The binder covers a patch of a heme NO-binding protein from an Actinomycetes bacterium, made up of a helical face, the loops beside it and the neighbouring strands. All the structures and outcomes described here are computed, and none has been measured in an experiment.

Target sequence: MRGLMLNLVEEMVKAEHGIAAWDDVIDTSLASGIYTSLGTYPDDELTMVVASVAELTGVSESTVRLEAGRQGMPTLARRYPEFFLRHTDVVSFLLTLNSVVHAEVQKFDPEADRLLFDYRPLEGGGLDLLYTSERGLCDLAEGLMIGAVAHYGRGEQVTHPECMRRGDPCCVLRVLRVLRLGPP

Starting binder sequence: GPNFTYENLKLLSGGPDFRSYVKYYAPDHPEVVEEFVRAARDYQAGRISEEEFRRRVEEGLDRVR

Predicted complex (target, then binder):
């Protein structure tokens, strides 16, 4: 999981600002600079890289995490098209997210015996994802959900009604159908 | 609908999301949910063939429709 998230931040920085900008991030953060999607890395390394990107780009660390997730979803769809093509909507996809992540993370991290999300169905076909694993990664998860909604193109709304960083007992990430208001 | 199919249930049968997936699509049928979960466990353990797994899953799908 953490190695995948670091790789998504790397891909975002390279795509938006070029390889030289990524070199600057690495120099500033004193991080390893080499990430694989299957590796596990210390939490402080992700924090330092995110802080360096935020400083370089002039946006908040929360925005860096959120954008890495949002932009990361097209990257994942290109790398793993079969995990996306089997679903016709974002809720079906999100219900399988633990399976994709668990299989990859558990190969390389013996501490990854825990599910990333619990699921709670909502009336009207929506879904809550409950996240308790790491507080700093809820922004990235929100970004991934926004990117997934965009991938399936049905206009669901993503919200973050409960967050551990705001003092809640867990993060709740919510996807809802929105009433369509517009010409027929 | 189009996501609650044998093909998707087979793909999920060995993973951590199977129970949540079937609960989402069959919320009013807790007994059928448990039948799906048992079938997936039996299939993954090699106790039943793919043909028998398919039969049990298709039977459960018919009951929730």

The patch has polar residues at one end (Arg86, Thr88, Asp89), a helical middle (Val91, Ser92, Leu95, Thr96, Asn98, Ser99) and a strand region around Tyr119 and Pro121. The binder has 65 residues, so any higher number belongs to the target. Each candidate is made from the template, the best design so far, and compared with it.

The first candidate is Asp17→His + Tyr21→Pro, both in the binder's second helix. Asp17 hydrogen-bonds to the target's Asn98 and Ser99, Tyr21 hydrogen-bonds to Ser92, and both touch Leu95 and Thr96. Is it true that this candidate is predicted to bind more poorly than the template? Yes, and it has no reliable modelled position on the target, so the template stays. Proline lacks tyrosine's hydroxyl and tends to disrupt helices, while histidine removes a negative charge. Either mutation, or both, could be responsible.

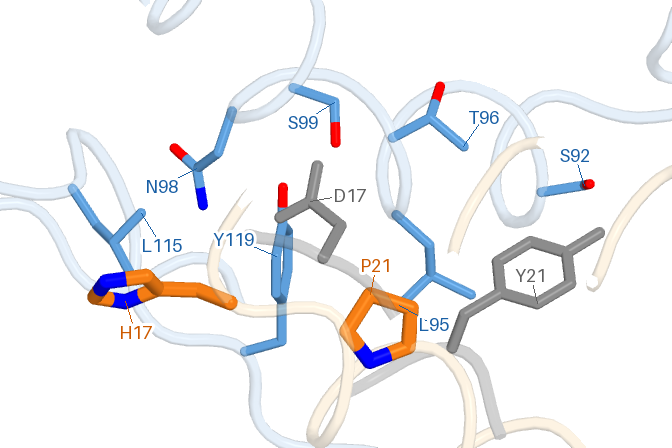
Asp17→His + Tyr21→Pro laid onto the template's pose near the target's Ser92, Leu95, Thr96, Asn98 and Ser99, with old side chains gray, new ones orange and target residues blue. Each close-up shows one of several predicted models, with close polar atoms joined by dashes; some don't hold up in repeat predictions, and the text doesn't count them.

His29→Phe alters a binder loop residue that makes no lasting contact with the target. After this mutation, does predicted binding go down? No, it stays about level, and the mutation is not kept. Phe29 also remains clear of the target, which probably explains the indifference. Elsewhere, the binder's Asn8 picks up a hydrogen bond to the backbone of Arg86, with no overall gain.

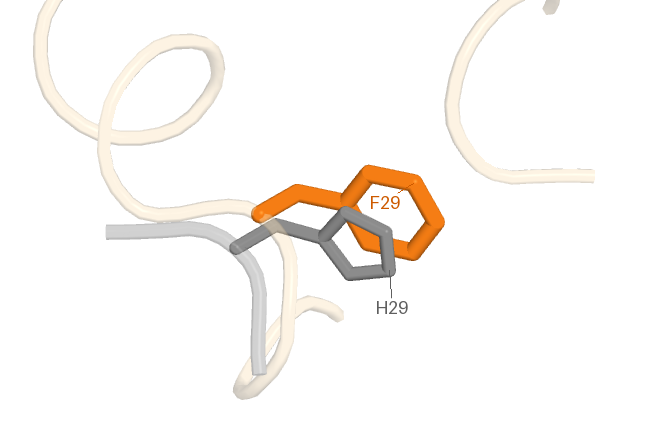
His29→Phe, with no target residue close enough to draw.

Pro16→His changes the loop just before the binder's second helix, where proline rests against the target's Asn98, Ser99 and His102. Does binding get worse or better? Worse, the prediction says, and the binder's placement becomes uncertain. The template is unchanged. Proline's compact ring restricts the backbone, so it may hold this loop in a shape that histidine does not maintain.

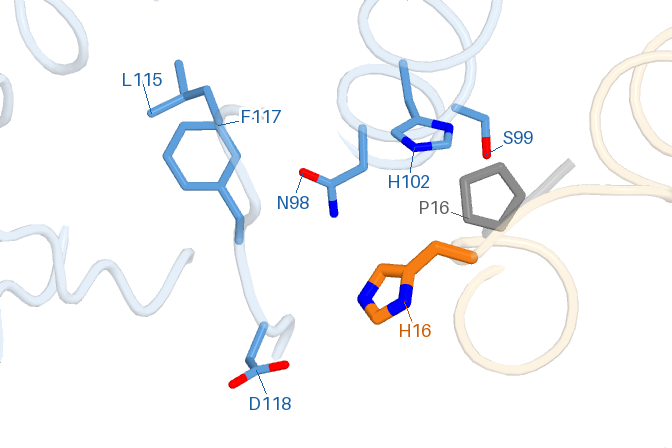
Pro16→His beside the target's Asn98, Ser99 and His102.

Asn3→His falls in the binder's opening loop. Asn3 hydrogen-bonds to the target's Thr88 and Asp89 and touches Ser92. Would a colleague be right to expect poorer binding? Yes, predicted binding is weaker, with no dependable bound arrangement, and the candidate is dropped. Histidine may sit awkwardly among these polar groups, but there are no trustworthy new contacts to show why.

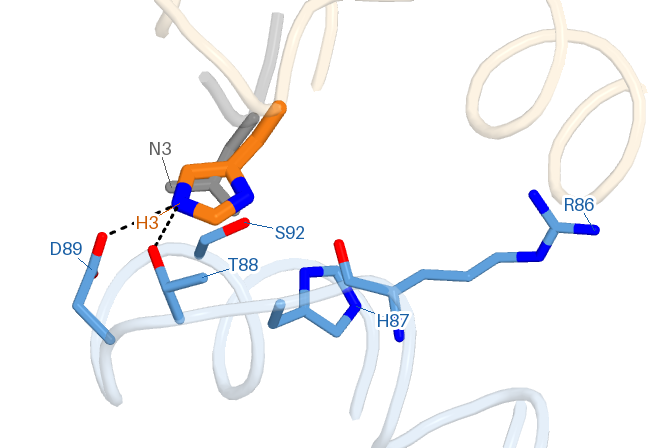
Asn3→His near the target's Thr88, Asp89 and Ser92.

Leu11→Ile + Tyr24→Glu changes the binder's first two helices. Leu11 touches the target's Arg86, while Tyr24 lies against Val91, Leu95, Pro121 and Leu127 and hydrogen-bonds to the backbone of Gly125. Does predicted binding fall? Yes, steeply. No convincing complex emerges, and the template stands. Replacing an aromatic ring with a charge among nonpolar residues is a likely cost. However, isoleucine also changes the shape at position 11, and the two effects cannot be separated.

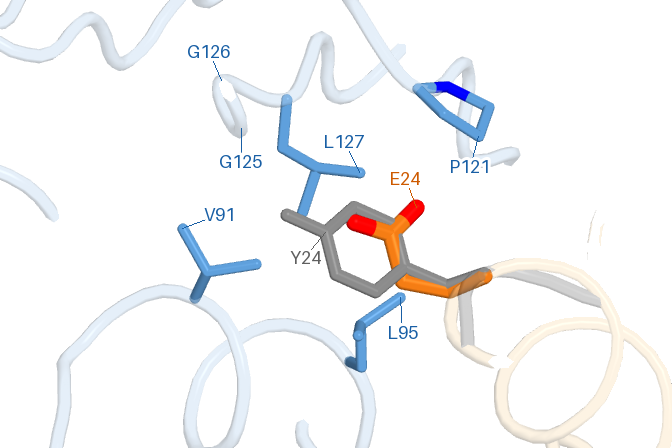
Tyr24→Glu laid onto the template's pose among the target's Val91, Leu95, Pro121, Gly125 and Leu127.

Ser20→Ile replaces a small polar residue in the binder's second helix that touches the target's Tyr119. Is binding expected to get worse or better? Better, and this candidate becomes the template. Ile20 lies against Pro121, and a larger nonpolar side chain probably covers that ring more effectively. Other contacts shift too: Asn8 bonds to the Arg86 backbone, Asn3 touches Thr88 and Leu11 reaches Thr96, while Pro16 leaves Asn98 and Asp17 leaves Leu95 and Thr96.

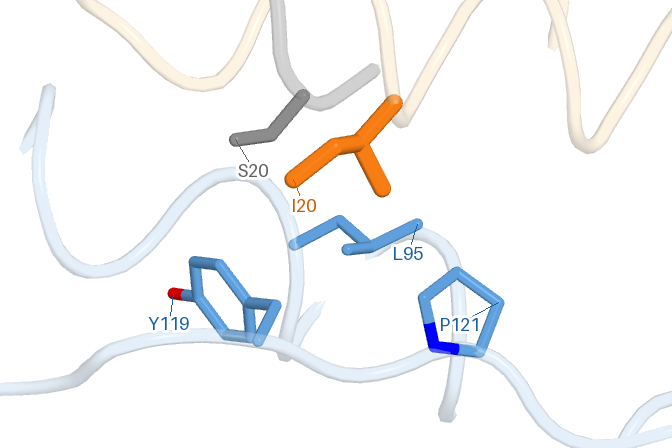
Ser20→Ile beside the target's Leu95, Tyr119 and Pro121.

Asn8→Phe sits in the binder's first helix, where asparagine now hydrogen-bonds to the backbone of the target's Arg86. Is it true that the modelled binding is poorer? Yes, far poorer, and the binder cannot be placed with any assurance. Asn8 stays. A phenyl ring cannot replace the amide's hydrogen bond, and it may be too bulky so near the target's main chain.

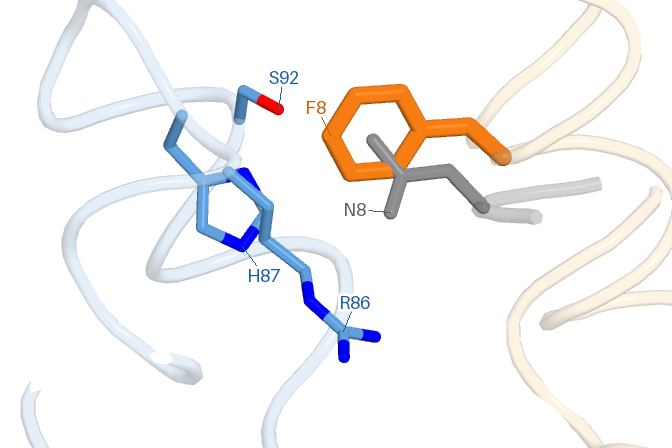
Asn8→Phe near the target's Arg86, His87 and Ser92.

Tyr25→Phe removes a hydroxyl from the binder's second helix. In this template, Tyr25 hydrogen-bonds to the target's Asp89 and the backbone of Ser92, and also leans on Ser92. Does predicted binding go down? Yes, so the template keeps tyrosine. Phe25 still touches Ser92 but makes neither hydrogen bond, and Tyr21 loses its packing against Ser92. Since the ring is preserved, the hydroxyl appears to be what matters.

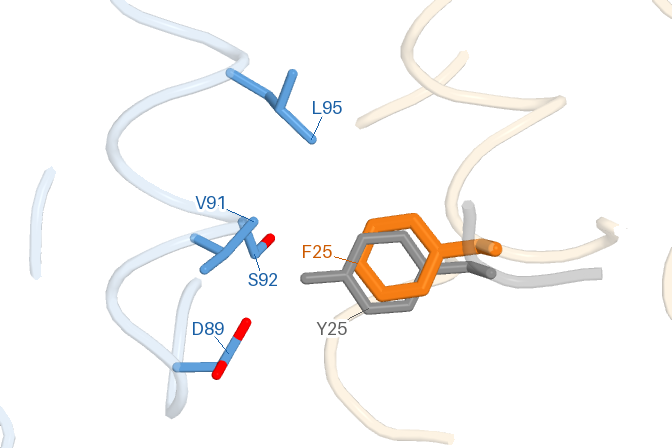
Tyr25→Phe beside the target's Asp89 and Ser92.

Asn3→Tyr returns to the binder loop residue that hydrogen-bonds to the target's Thr88 and Asp89 and touches Thr88 and Ser92. Does binding get worse or better? Most likely neither: the prediction is about the same, and the template is retained. Tyr3 only rests against Thr88. Ile20 gains contact with Tyr119, while Pro2 loses Thr88 and Leu11 loses Val100. Asparagine's hydrogen bonds thus seem replaceable, perhaps by the ring's packing, and their loss alone would not explain the histidine result.

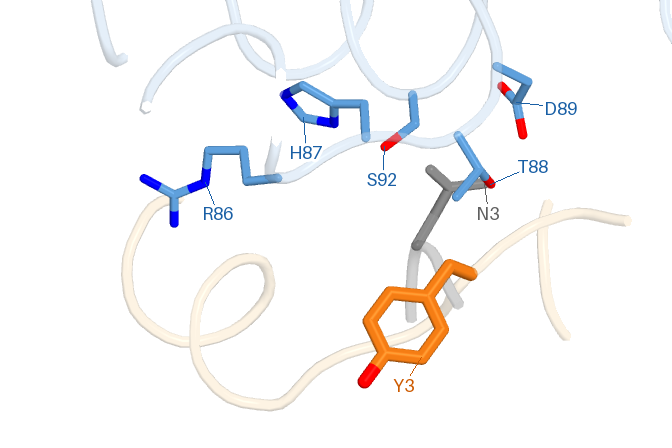
Asn3→Tyr near the target's Thr88, Asp89 and Ser92.

Asn8→Tyr puts a ring with a hydroxyl where the binder's asparagine bonds to the backbone of the target's Arg86. Is a colleague who expects poorer binding correct? Yes, the predicted loss is large, no settled complex is found, and the candidate is discarded. The hydroxyl offers no rescue, perhaps because it sits much farther out than the amide. Both aromatic substitutions suggest that this site suits a short polar side chain.

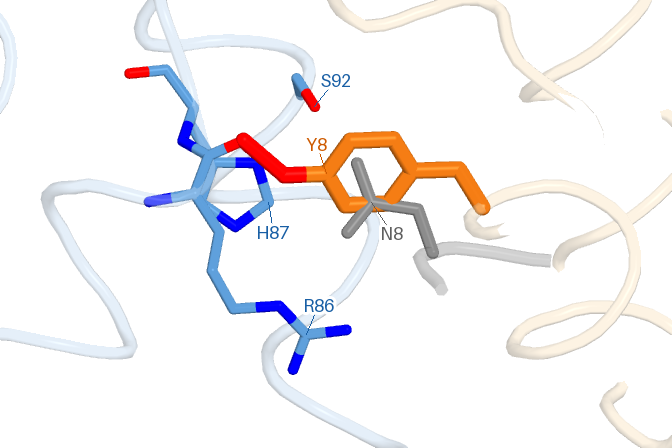
Asn8→Tyr near the target's Arg86, His87 and Ser92.

Arg41→Glu reverses a charge in the binder's third helix, at a position with no persistent target contact. Does predicted binding drop? No, it rises instead, and the mutation joins Ile20 in the template. Glu41 does not engage the target either, so contacts do not explain the gain. An effect on the binder's charge balance or fold is possible.

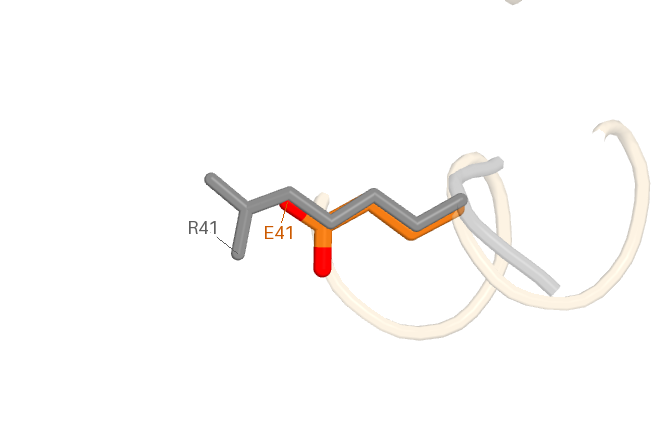
Arg41→Glu, with no target residue near enough to be shown.

Leu11→Phe enlarges a residue in the binder's first helix that now nestles against the target's Thr96, Ser99 and Val100. Is the predicted binding worse or better? Worse, and leucine stays. Phe11 keeps Ser99 and Val100 but exchanges Thr96 for Arg86, and the hydrogen bonds to Arg86 from the binder's Glu7 backbone and from Asn8 disappear. The ring probably crowds the arginine away from these partners.

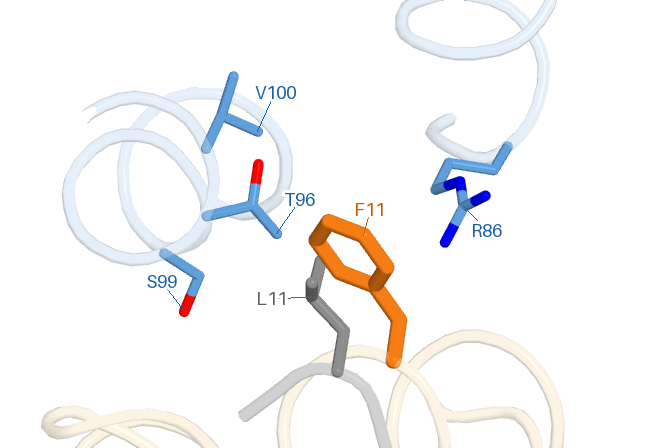
Leu11→Phe among the target's Arg86, Thr96, Ser99 and Val100.

Tyr25→Phe comes up again, now on the template containing Glu41. The binder's Tyr25 still hydrogen-bonds to the target's Asp89 and the Ser92 backbone, and touches Ser92. Is it true that predicted binding is poorer here? Yes, and again the mutation is left out. Phe25 keeps only the packing against Ser92, while Asn3 shifts its hydrogen bond from the side chain of Asp89 to the backbone. The same result on two templates strengthens the case for the hydroxyl.

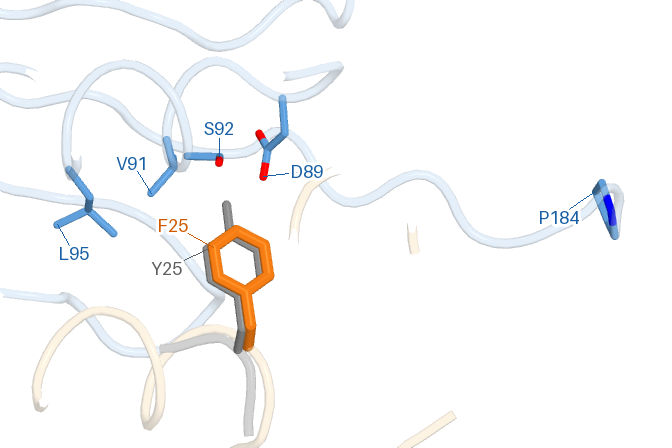
Tyr25→Phe near the target's Asp89, Val91, Ser92 and Leu95.

Asp17→Gln lengthens and neutralises a residue in the binder's second helix that currently hydrogen-bonds to the target's Asn98 and touches Tyr119. Does modelled binding go down? Yes, and the template keeps aspartate. Gln17 still touches Tyr119 but bonds to Ser99 instead of Asn98, and Tyr24 loses contact with Leu95. Aspartate's short reach or its charge may seat the helix better. This agrees with the earlier His17 candidate, though that one also contains Pro21.

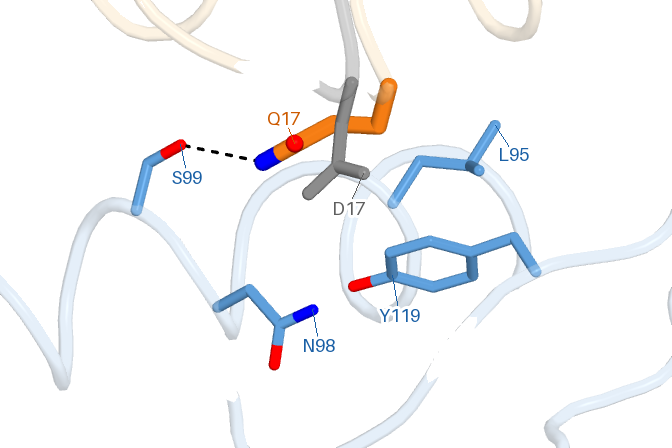
Asp17→Gln beside the target's Asn98, Ser99 and Tyr119.

Lys23→Asp + Leu61→Ile alters the binder's second and fourth helices, and neither original residue holds a contact with the target. Does binding get worse or better? Better, according to the prediction, and both mutations enter the template. The new residues also stay off the target, so the interface offers no explanation. One mutation reverses a charge and the other reshapes a nonpolar side chain, and neither can be credited alone.

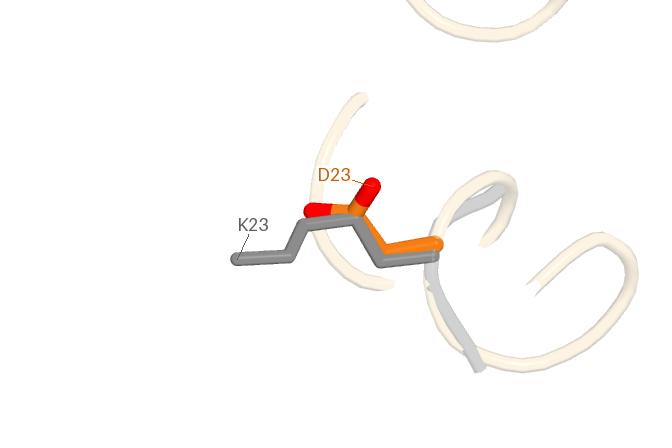
Lys23→Asp, with no target residue within drawing range.

Phe4→Leu shrinks a nonpolar residue in the binder's opening loop that has no regular contact with the target. Is it true that this candidate is predicted to bind more poorly? No, it is predicted to bind more strongly, and it becomes the template. Leu4 makes no lasting target contact either. It may help the loop settle beside Thr88, but the contacts do not show this.

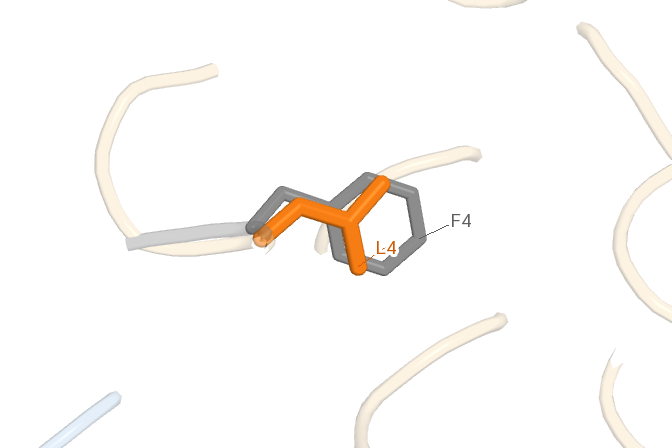
Phe4→Leu, with no target residue close enough to appear.

The best design overall therefore carries Phe4→Leu + Ser20→Ile + Lys23→Asp + Arg41→Glu + Leu61→Ile. It is predicted to bind far better than the starting binder, and its interface is modelled with confidence.

Final binder sequence: GPNLTYENLKLLSGGPDFRIYVDYYAPDHPEVVEEFVRAAEDYQAGRISEEEFRRRVEEGIDRVR

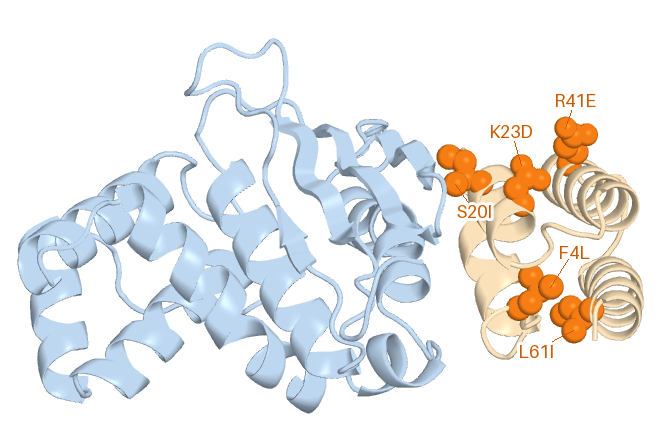
The whole final complex, with the target pale blue, the binder pale orange and the side chains that differ from the start as orange spheres.

Against this target, the predictions favor a binder that combines precise hydrogen bonds with well-sized nonpolar contacts. At the polar end, they favor a short amide at binder position 8 for Arg86 and a tyrosine hydroxyl at 25 for Asp89 and Ser92. Position 3, beside Thr88, accepts asparagine or tyrosine. Along the helix and strands, they favor leucine at 11 against Thr96, Ser99 and Val100, proline at 16, aspartate at 17 for Asn98, and isoleucine at 20 against Pro121. Tyr21 and Tyr24 cover Ser92, Val91 and Leu95, with Tyr24 also bonding to the Gly125 backbone, although both are changed only in paired mutations.

The predictions disfavor aromatic rings at 8, phenylalanine at 11 or 25, histidine at 3 or 16, and glutamine at 17, as well as the pairs His17 with Pro21 and Ile11 with Glu24. Away from the interface, they favor Leu4, Glu41, and Asp23 together with Ile61, for reasons the contacts leave open.